The target is a pectate lyase superfamily protein domain-containing protein from Mesangiospermae.

Target sequence: NAVFYARSFADKGGAQLYVPKGRWLTGSFNLTSHLTLFLEKDAIIIGAEESSQWPIVEPLPSYGQGLDLPGPRHRSLINGYNLTDVVITGNNGLIDGQGSVWWDWLRSHELNHSRPHLVEFLYSEEIVISNLTFLNSPAWSIHPVYCSNVKVHNVTIKTLLDAPLTDGIVPG

Starting minibinder: MNLTATSRRIEDDGHVVYEVEIRDEDGRVVFRNRLRPLDDDAPPIYFVAYAVDDDGELRIVES

In silico complex, binder last:
């Protein structure tokens, strides 16, 4: 077991969820304050291909038309809402959005709701995202909106060349 | 803030799934996710809590 900790979070307490090497399939999920999500070397979090695993949520106030379509949108893979002191990091682990199914649906006009992103924080503060590779996001890889003190460093973003309307980091 | 966690290995429709829940000091679930390992030899998912002791040293607090 690799023990990892960033000292900047120790004086408030906290915890680390350690994802070891291997491929880990998951649907959309929410983080909580004072949590570090740590992906070990050769650990891959893989977003599920089924759109039902990415719940529909209300659109952001500043995005009246939505990314692809007006109205409700798919919740991103990894989310924070009204959080403080959250870290997503690793030993060069990988987060794979499996975006090609979303890109195909967009191209074929089969989307009923705007595509999700990979990592999204809303109304949050003291966020660190580092030491990870983001692969093939359905739309944007890192999307902080209404956030403060967000640090992103040592991050690699890889997307297939035919991916429509995908961007690495898009602040709101 | 003292977080505690459980990680349960369950079988769902023929697949091994790890259900992780994290609770706050009031016992409320503040994190829940299910992760399906796609590799037969995947190591278990771990939860490690950290606190700072009176000497300023990091210590691990397990749940």
């Amino acid at each position: 077991n690799a023990v990892f900790y960033a000292r900047s979070f120790a004086d408030k307490g906290g915890a680390q969820l350690y994802v070891p090497k291997g491929r880990w399939l998951t649907g959309s999920f929410n983080l909580t304050s004072h949590l570090t999500l740590f992906l070990e070397k050769d650990a891959i979090i893989i977003g599920a291909e089924e759109s039902s695993q990415w719940p529909i949520v209300e659109p952001l106030p500043s995005y009246g038309q939505g990314l692809d379509l007006p109205g409700p949108r798919h919740r991103s893979l990894i989310n924070g809402y009204n959080l403080t002191d959250v870290v997503i990091t690793g030993n060069n682990g990988l987060i794979d959005g499996q975006g090609s199914v979303w890109w195909d649906w967009l191209r074929s006009h089969e989307l009923n709701h705007s595509r999700p992103h990979l990592v999204e924080f809303l109304y949050s503060e003291e966020i660190v995202i580092s030491n990870l590779t983001f692969l093939n996001s359905p739309a944007w890889s890192i999307h902080p909106v209404y956030c403060s003190n967000v640090k992103v460093h040592n991050v690699t973003i890889k997307t297939l060349l035919d991916a429509p309307l995908t961007d690495g980091i898009v602040p709101g | 803030m003292n977080l505690t966690a459980t990680s349960r290995r369950i079988e769902d429709d023929g697949h091994v799934v790890y259900e992780v829940e994290i609770r706050d000091e009031d016992g409320r679930v503040v994190f829940r996710n299910r992760l399906r390992p796609l590799d037969d030899d995947a190591p278990p998912i771990y939860f490690v809590a950290y606190a700072v002791d009176d000497d300023g040293e990091l210590r691990i607090v397990e749940s």

All structures and binding outcomes here are computed predictions, not measurements.

## Design 1: Arg36 to His

The starting binder was the first template, meaning the best design so far. Its Arg36 lay against the target's Leu25, their backbones hydrogen-bonded. Swapping it for His weakened the predicted association, and the swap was dropped. His36 kept both interactions, so the contacts did not explain the loss.

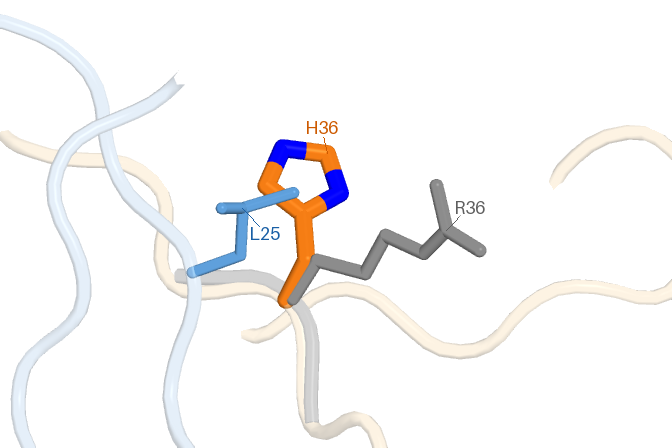
Arg36 to His beside the target's Leu25, with the old side chain gray, the new one orange and target residues blue. Throughout, dashed lines are the polar contacts of just the one model drawn; the text follows the consensus of the predictions, so the two can differ.

## Design 2: Val52 to Ile

The binder's Val52 rested on the target's Ala10 and Asp11. With Ile there, predicted affinity came out even with the template, which stayed. Ile52 touched only Asp11, and its extra carbon apparently added nothing useful.

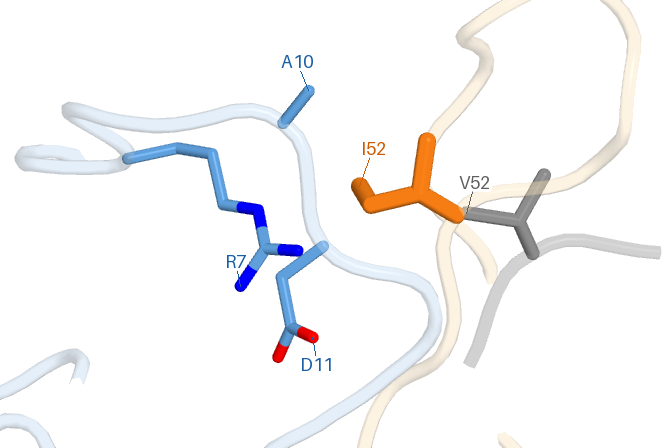
Val52 to Ile near the target's Arg7, Ala10 and Asp11.

## Design 3: Phe31 to Leu, Arg32 to Val

The binder's Phe31 nestled among the target's Leu17, Phe29, Asn30, Leu31 and Leu35, while its neighbor Arg32 only grazed Phe29. Predicted binding after both swaps trailed the template's, and neither was kept. Val32 still grazed Phe29, but the binder's new leucine reached only the target's Leu31. Poorer filling of this greasy patch was the likely cause, though the swaps were not tested separately.

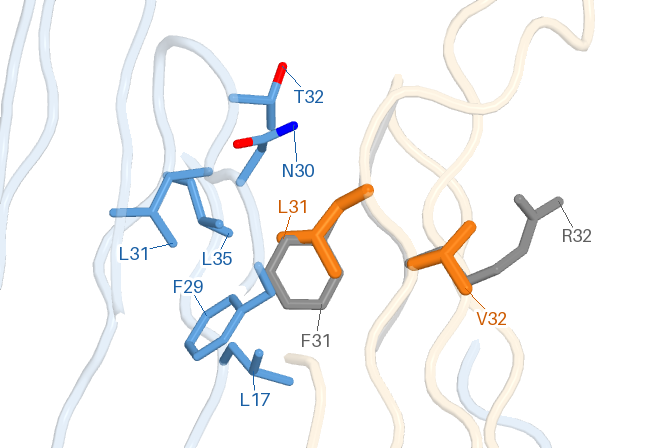
Phe31 to Leu and Arg32 to Val, with the target's Leu17, Phe29, Asn30, Leu31, Thr32 and Leu35.

## Design 4: Phe31 to Arg, Leu58 to Ile

This design changed the same Phe31 along with the binder's Leu58, which brushed the target's Tyr5 and Ala10. It was predicted to be a far poorer binder than the template and was discarded. No reliable bound structure emerged. A charge among hydrophobic side chains is costly, making Arg31 the likelier cause, although Ile58 could have contributed.

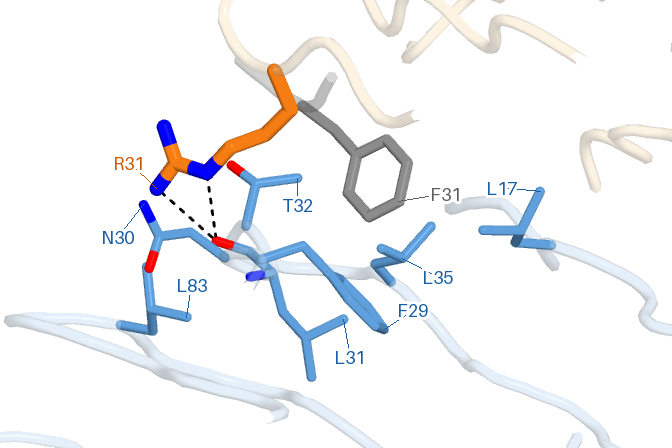
Phe31 to Arg amid the target's Leu17, Phe29, Asn30, Leu31, Thr32, Leu35 and Leu83.

## Design 5: Leu38 to Glu, Pro44 to Phe

The binder's Leu38 touched the target's Arg23 and Leu25 and shared a backbone hydrogen bond with Arg23. Pro44, in the same loop, skimmed the target's Pro20. Together the swaps greatly weakened the predicted association, so the template stood. The model could not place the binder with confidence. Charge beside the target's Leu25 or the loss of a loop-stiffening proline might have been responsible.

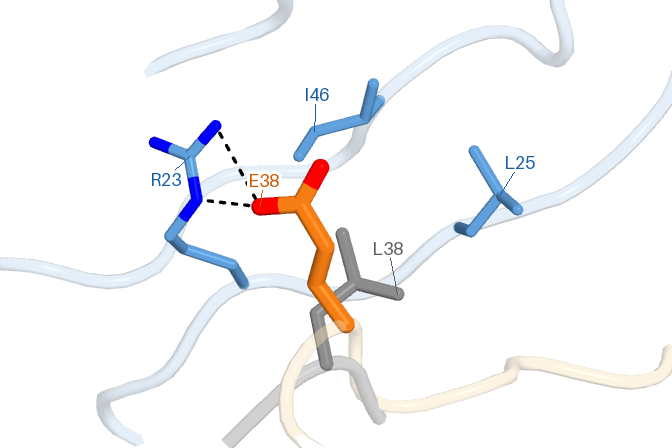
Leu38 to Glu near the target's Arg23, Leu25 and Ile46.

## Design 6: Phe31 to Asn

Here the binder's Phe31, seated in the patch around the target's Leu17 and Phe29, was swapped alone. Predicted affinity came out far behind the template, and Asn was rejected. The complex had no dependable pose. One swap here was thus enough to undo the modeled interface, probably because a small polar amide cannot replace a broad hydrophobic ring.

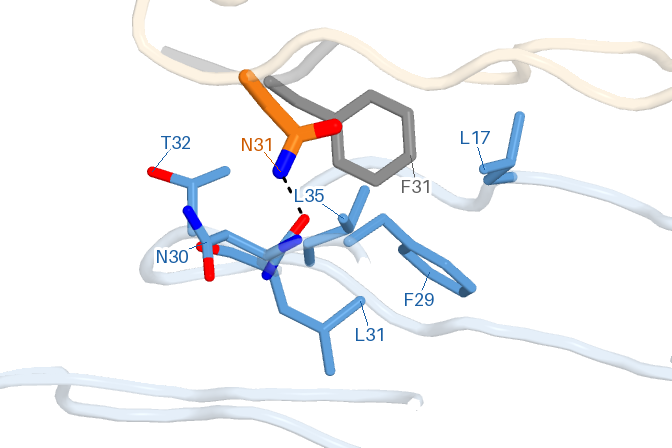
Phe31 to Asn among the target's Leu17, Phe29, Asn30, Leu31, Thr32 and Leu35.

## Design 7: Tyr18 to Leu, Val30 to Thr

The binder's Tyr18 leaned on the target's Trp24, and Val30 on its Thr32. Modeled binding with both swaps resembled the template's, and they were set aside. Leu18 had no lasting target contact, while Thr30 hydrogen-bonded to Thr32. The changes may have canceled, or neither mattered much.

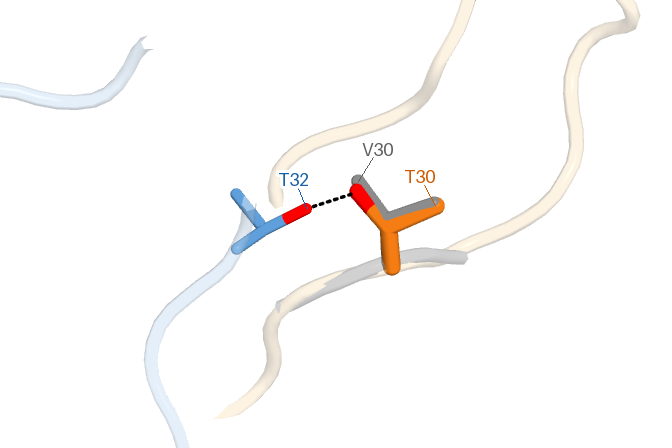
Val30 to Thr beside the target's Thr32.

## Design 8: Leu35 to Phe

The binder's Leu35 sat against the target's Trp24. The Phe variant was predicted to be a far better binder and became the template. Phe35 kept Trp24 and also reached the target's Leu17, Thr26 and Phe29. The larger ring probably filled hydrophobic space that leucine had left open, next to the patch held by the binder's Phe31. Contacts also changed elsewhere, including a new backbone hydrogen bond from the binder's Ala5 to the target's Ala6.

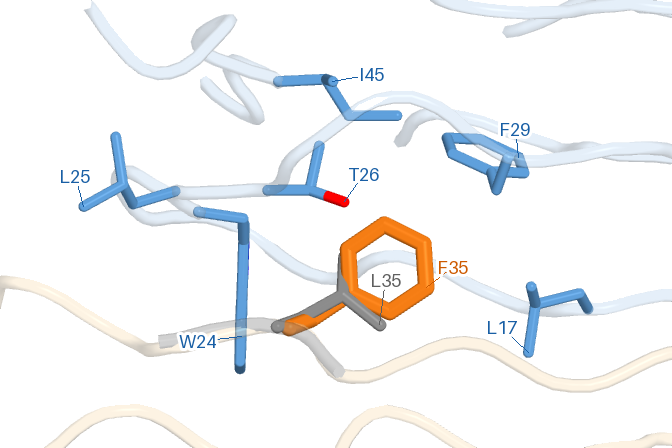
Leu35 to Phe with the target's Leu17, Trp24, Leu25, Thr26, Phe29 and Ile45.

## Design 9: Val52 to Ile

In the new template, Val52 lay against the target's Lys12 and hydrogen-bonded to it through the backbone. Swapping in Ile left the predicted association essentially unaltered, and Val stayed. Ile52 preserved both interactions, as expected of a similar strand-friendly residue. The binder's Ala5 lost its new hydrogen bond at no evident cost.

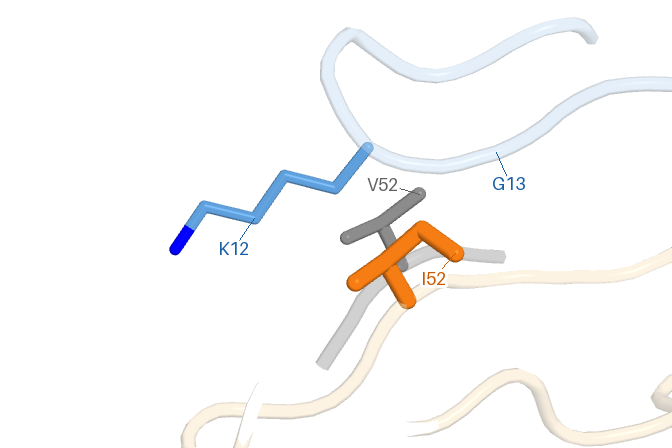
Val52 to Ile beside the target's Lys12 and Gly13.

## Design 10: Ile10 to Met, Leu38 to Asn

The binder's Ile10 just reached the target's Asn1, while Leu38 still met Arg23 and Leu25. The pair's predicted affinity came out level, leaving the template unchanged. Met10 remained marginal, and Asn38 held on to Arg23, backbone bond included, but lost Leu25. The binder's Asp39 lost its salt bridge to the target's Arg23, while Ser63 gained a hydrogen bond to the target's Arg7. Neither the leucine nor that salt bridge appeared essential.

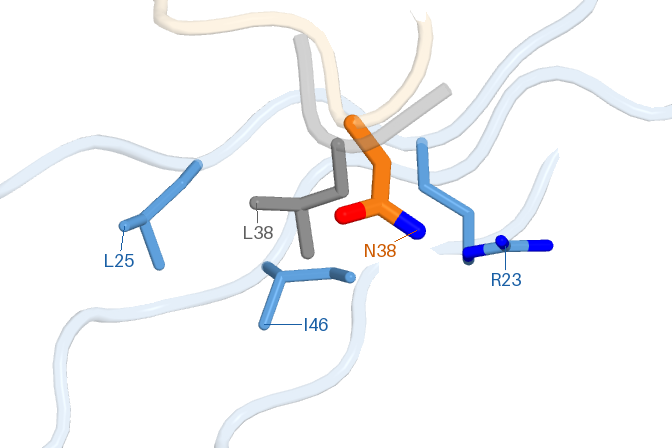
Leu38 to Asn near the target's Arg23, Leu25 and Ile46.

## Design 11: Thr4 to Tyr

The binder's Thr4 made glancing contact with the target's Ala6. Predicted binding with Tyr matched the template's, and the swap was not adopted. Tyr4 found no consistent partner, suggesting that a big ring helps only where there is a surface to receive it.

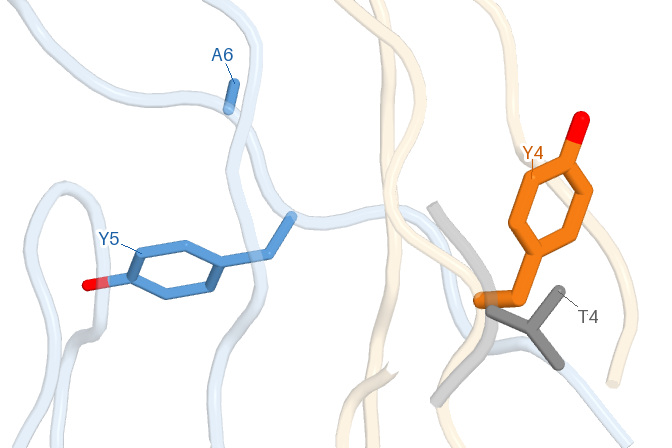
Thr4 to Tyr near the target's Tyr5 and Ala6.

## Design 12: Ser7 to Asp

The binder's Ser7 brushed the target's Ala2, Val3 and Phe4. The Asp variant was predicted to be a poorer binder than the template and was dropped. Asp7 made no stable contact, and the binder shifted, separating its Ala5 from the target's Ala6 and its Phe35 from Trp24. Aspartate's charge may have been unwelcome, but the contacts alone did not establish a cause.

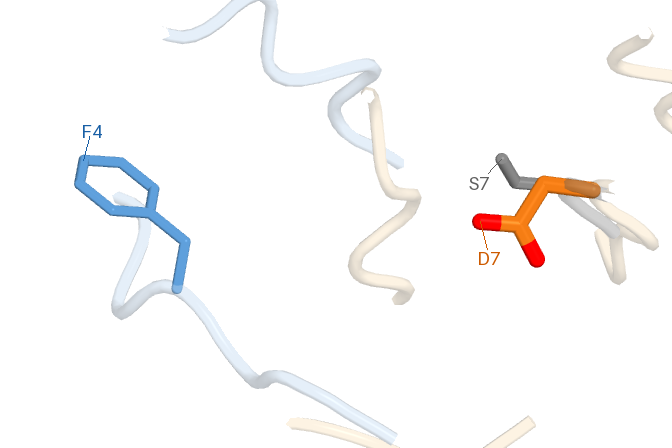
Ser7 to Asp near the target's Phe4.

## Design 13: Ala5 to Ile, Ile45 to Val

The binder's Ala5 touched and hydrogen-bonded to the target's Ala6, while Ile45 fitted against Leu17, Val19, Pro20 and Trp24. These swaps weakened the predicted association, and the template remained. Ile5 only skimmed the target's Ala15 and Gln16, and Val45 barely reached Pro20. Since other designs lost the Ala5 bond harmlessly, reduced hydrophobic packing at position 45 was the more plausible explanation, though it was not isolated.

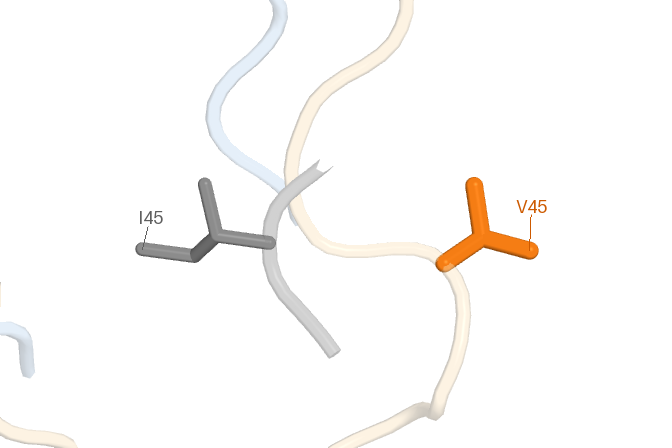
Ile45 to Val, with the old binder overlaid on the new pose and no target residue near enough to draw.

## Design 14: Ser7 to Val, Glu62 to Arg

This design replaced the binder's Ser7, lightly touching the target's N-terminal residues, and Glu62, salt-bridged to the target's Arg7. Its predicted affinity came out even, and the template was retained. Neither new residue held a target contact, so the salt bridge seemed dispensable. The binder shifted with the same contact changes as for Asp7, suggesting that the shift itself had not caused that design's loss.

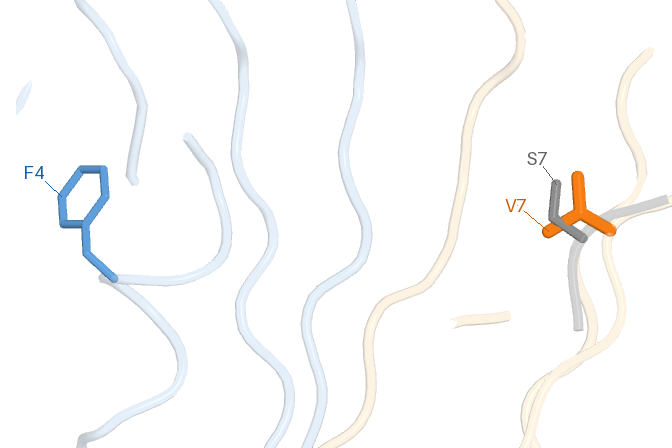
Ser7 to Val near the target's Phe4.

## Design 15: Ser7 to Pro

The binder's Ser7, at the fringe of the target's Ala2, Val3 and Phe4, was next swapped for proline. Modeled binding resembled the template's, and Ser stayed. Pro7 lost those light contacts and the same shift recurred. This position apparently contributed little, with only the charged replacement faring worse.

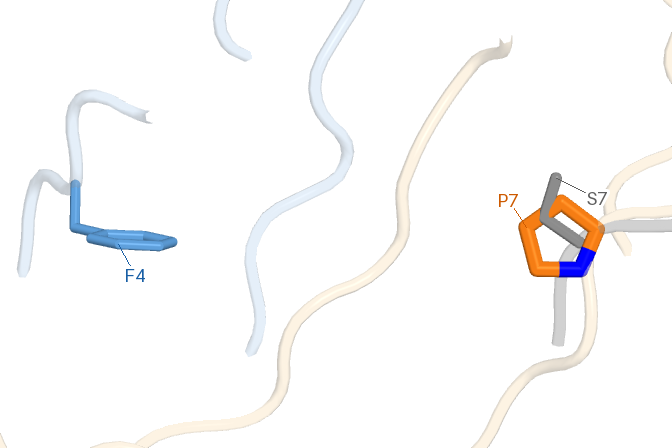
Ser7 to Pro near the target's Phe4.

## Design 16: Leu3 to Gln, Phe47 to Pro

The binder's Leu3 rested on the target's Phe9, and Phe47 on its Leu17. The double swap was predicted to be a better binder and became the template. Gln3 only grazed the target's Gly14 and Ala15, while Pro47 kept Leu17. The binder settled differently, adding contacts from its Ile22, Val30 and Asp39 to the target's Ala15, Thr32 and Arg23, respectively, while Phe35 left Trp24. That reseating may have helped, but neither swap could be credited alone.

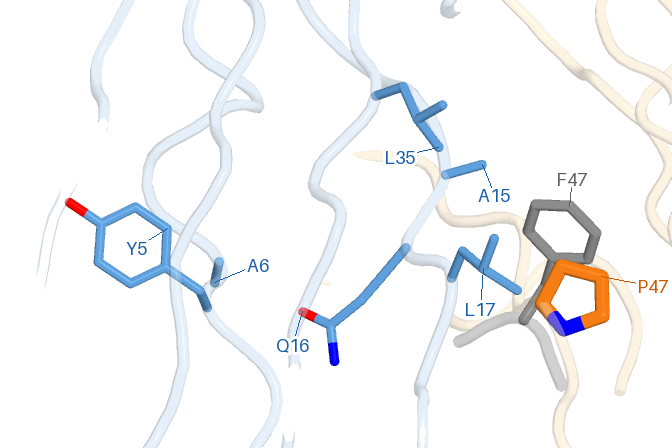
Phe47 to Pro with the target's Tyr5, Ala6, Ala15, Gln16, Leu17 and Leu35.

## Design 17: Phe31 to Pro

The binder's Phe31 still occupied the patch formed by the target's Leu17, Phe29, Asn30, Leu31 and Leu35. Proline sharply weakened the predicted association and was rejected. Pro31 touched only Asn30, and new hydrogen bonds from the binder's Gln3 to the target's backbone did not compensate. Proline probably left the patch unfilled and may also have distorted the strand.

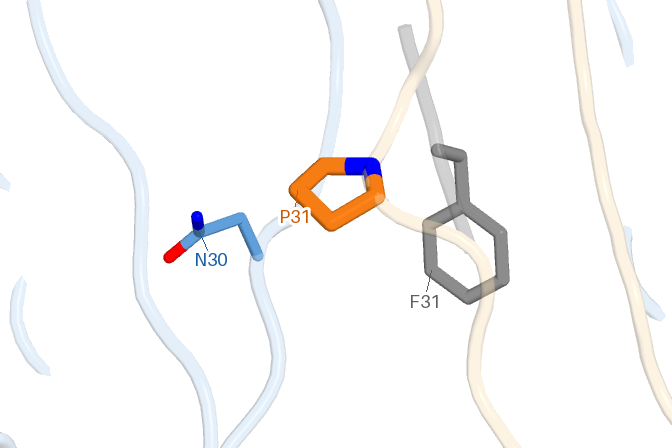
Phe31 to Pro beside the target's Asn30, with the old binder overlaid on the new pose.

## Design 18: Phe35 to Asp, Ala42 to Leu

The binder's Phe35 covered the target's Leu17, Thr26 and Phe29, and Ala42 touched Trp24. After both swaps, predicted affinity came out far behind the template, which stayed. No convincing complex was modeled. Putting a carboxylate on hydrophobic surface was probably costly, although Leu42 might also have crowded the target's Trp24.

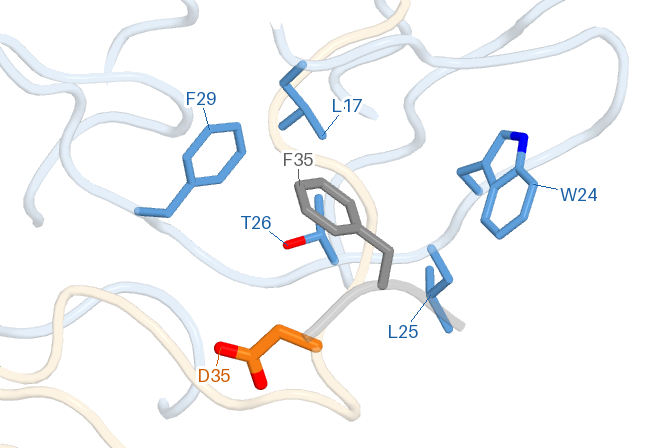
Phe35 to Asp, overlaid on the template's pose, with the target's Leu17, Trp24, Leu25, Thr26 and Phe29.

## Design 19: Pro47 to Ile

The binder's Pro47 lay against the target's Leu17. Predicted binding with Ile resembled the template's, so Pro was kept. Ile47 touched the target's Ala15 as well as Leu17, and the binder's Phe35 regained Trp24. Proline itself therefore seemed unnecessary for the earlier gain.

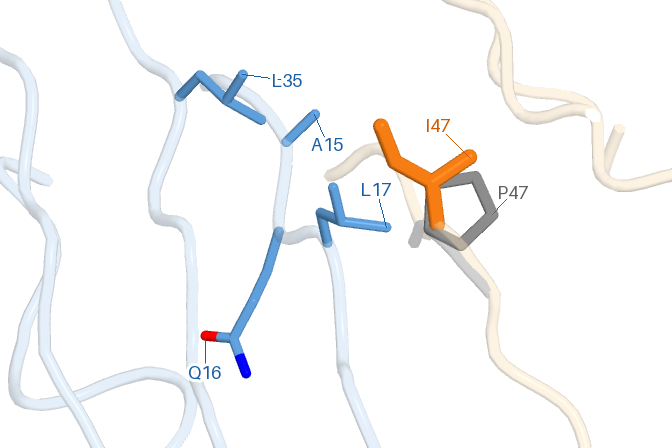
Pro47 to Ile near the target's Ala15, Gln16, Leu17 and Leu35.

## What the target wants

The best design overall was Design 16, carrying Leu3 to Gln, Leu35 to Phe and Phe47 to Pro. It was predicted to bind far better than the starting binder.

Final sequence: MNQTATSRRIEDDGHVVYEVEIRDEDGRVVFRNRFRPLDDDAPPIYPVAYAVDDDGELRIVES

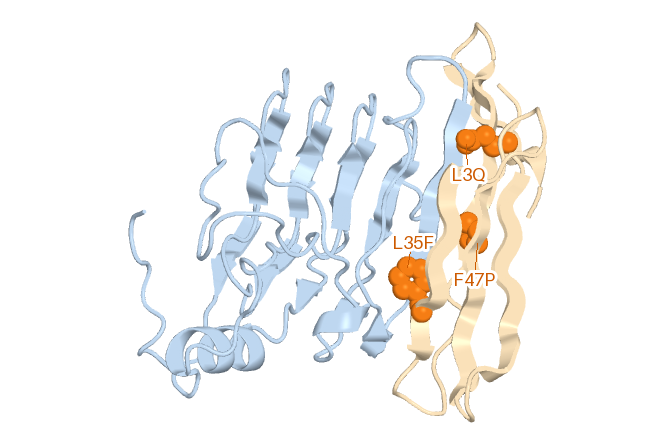
The final complex, with the target pale blue, the binder pale orange and side chains that differ from the start as orange spheres.

The predictions favored large aromatic side chains at binder positions 31 and 35, covering the hydrophobic surface around the target's Leu17 and Phe29. They also appeared to favor Ile at binder position 45, against the target's Leu17, Val19, Pro20 and Trp24. Backbone hydrogen bonds framed this core, joining binder residues 36 and 38 to the target's Leu25 and Arg23, and binder residues 46, 48, 50 and 52 to its Tyr18, Gln16, Gly14 and Lys12.

On the binder, Arg was preferred to His at 36, while Pro or Ile served at 47 and Val or Ile at 52. Extra bulk and salt bridges at the rim seemed to matter little. The predictions argued against Asp at 7, against changing 38 and 44 together to Glu and Phe, and most of all against smaller, polar or charged residues in place of the two central phenylalanines.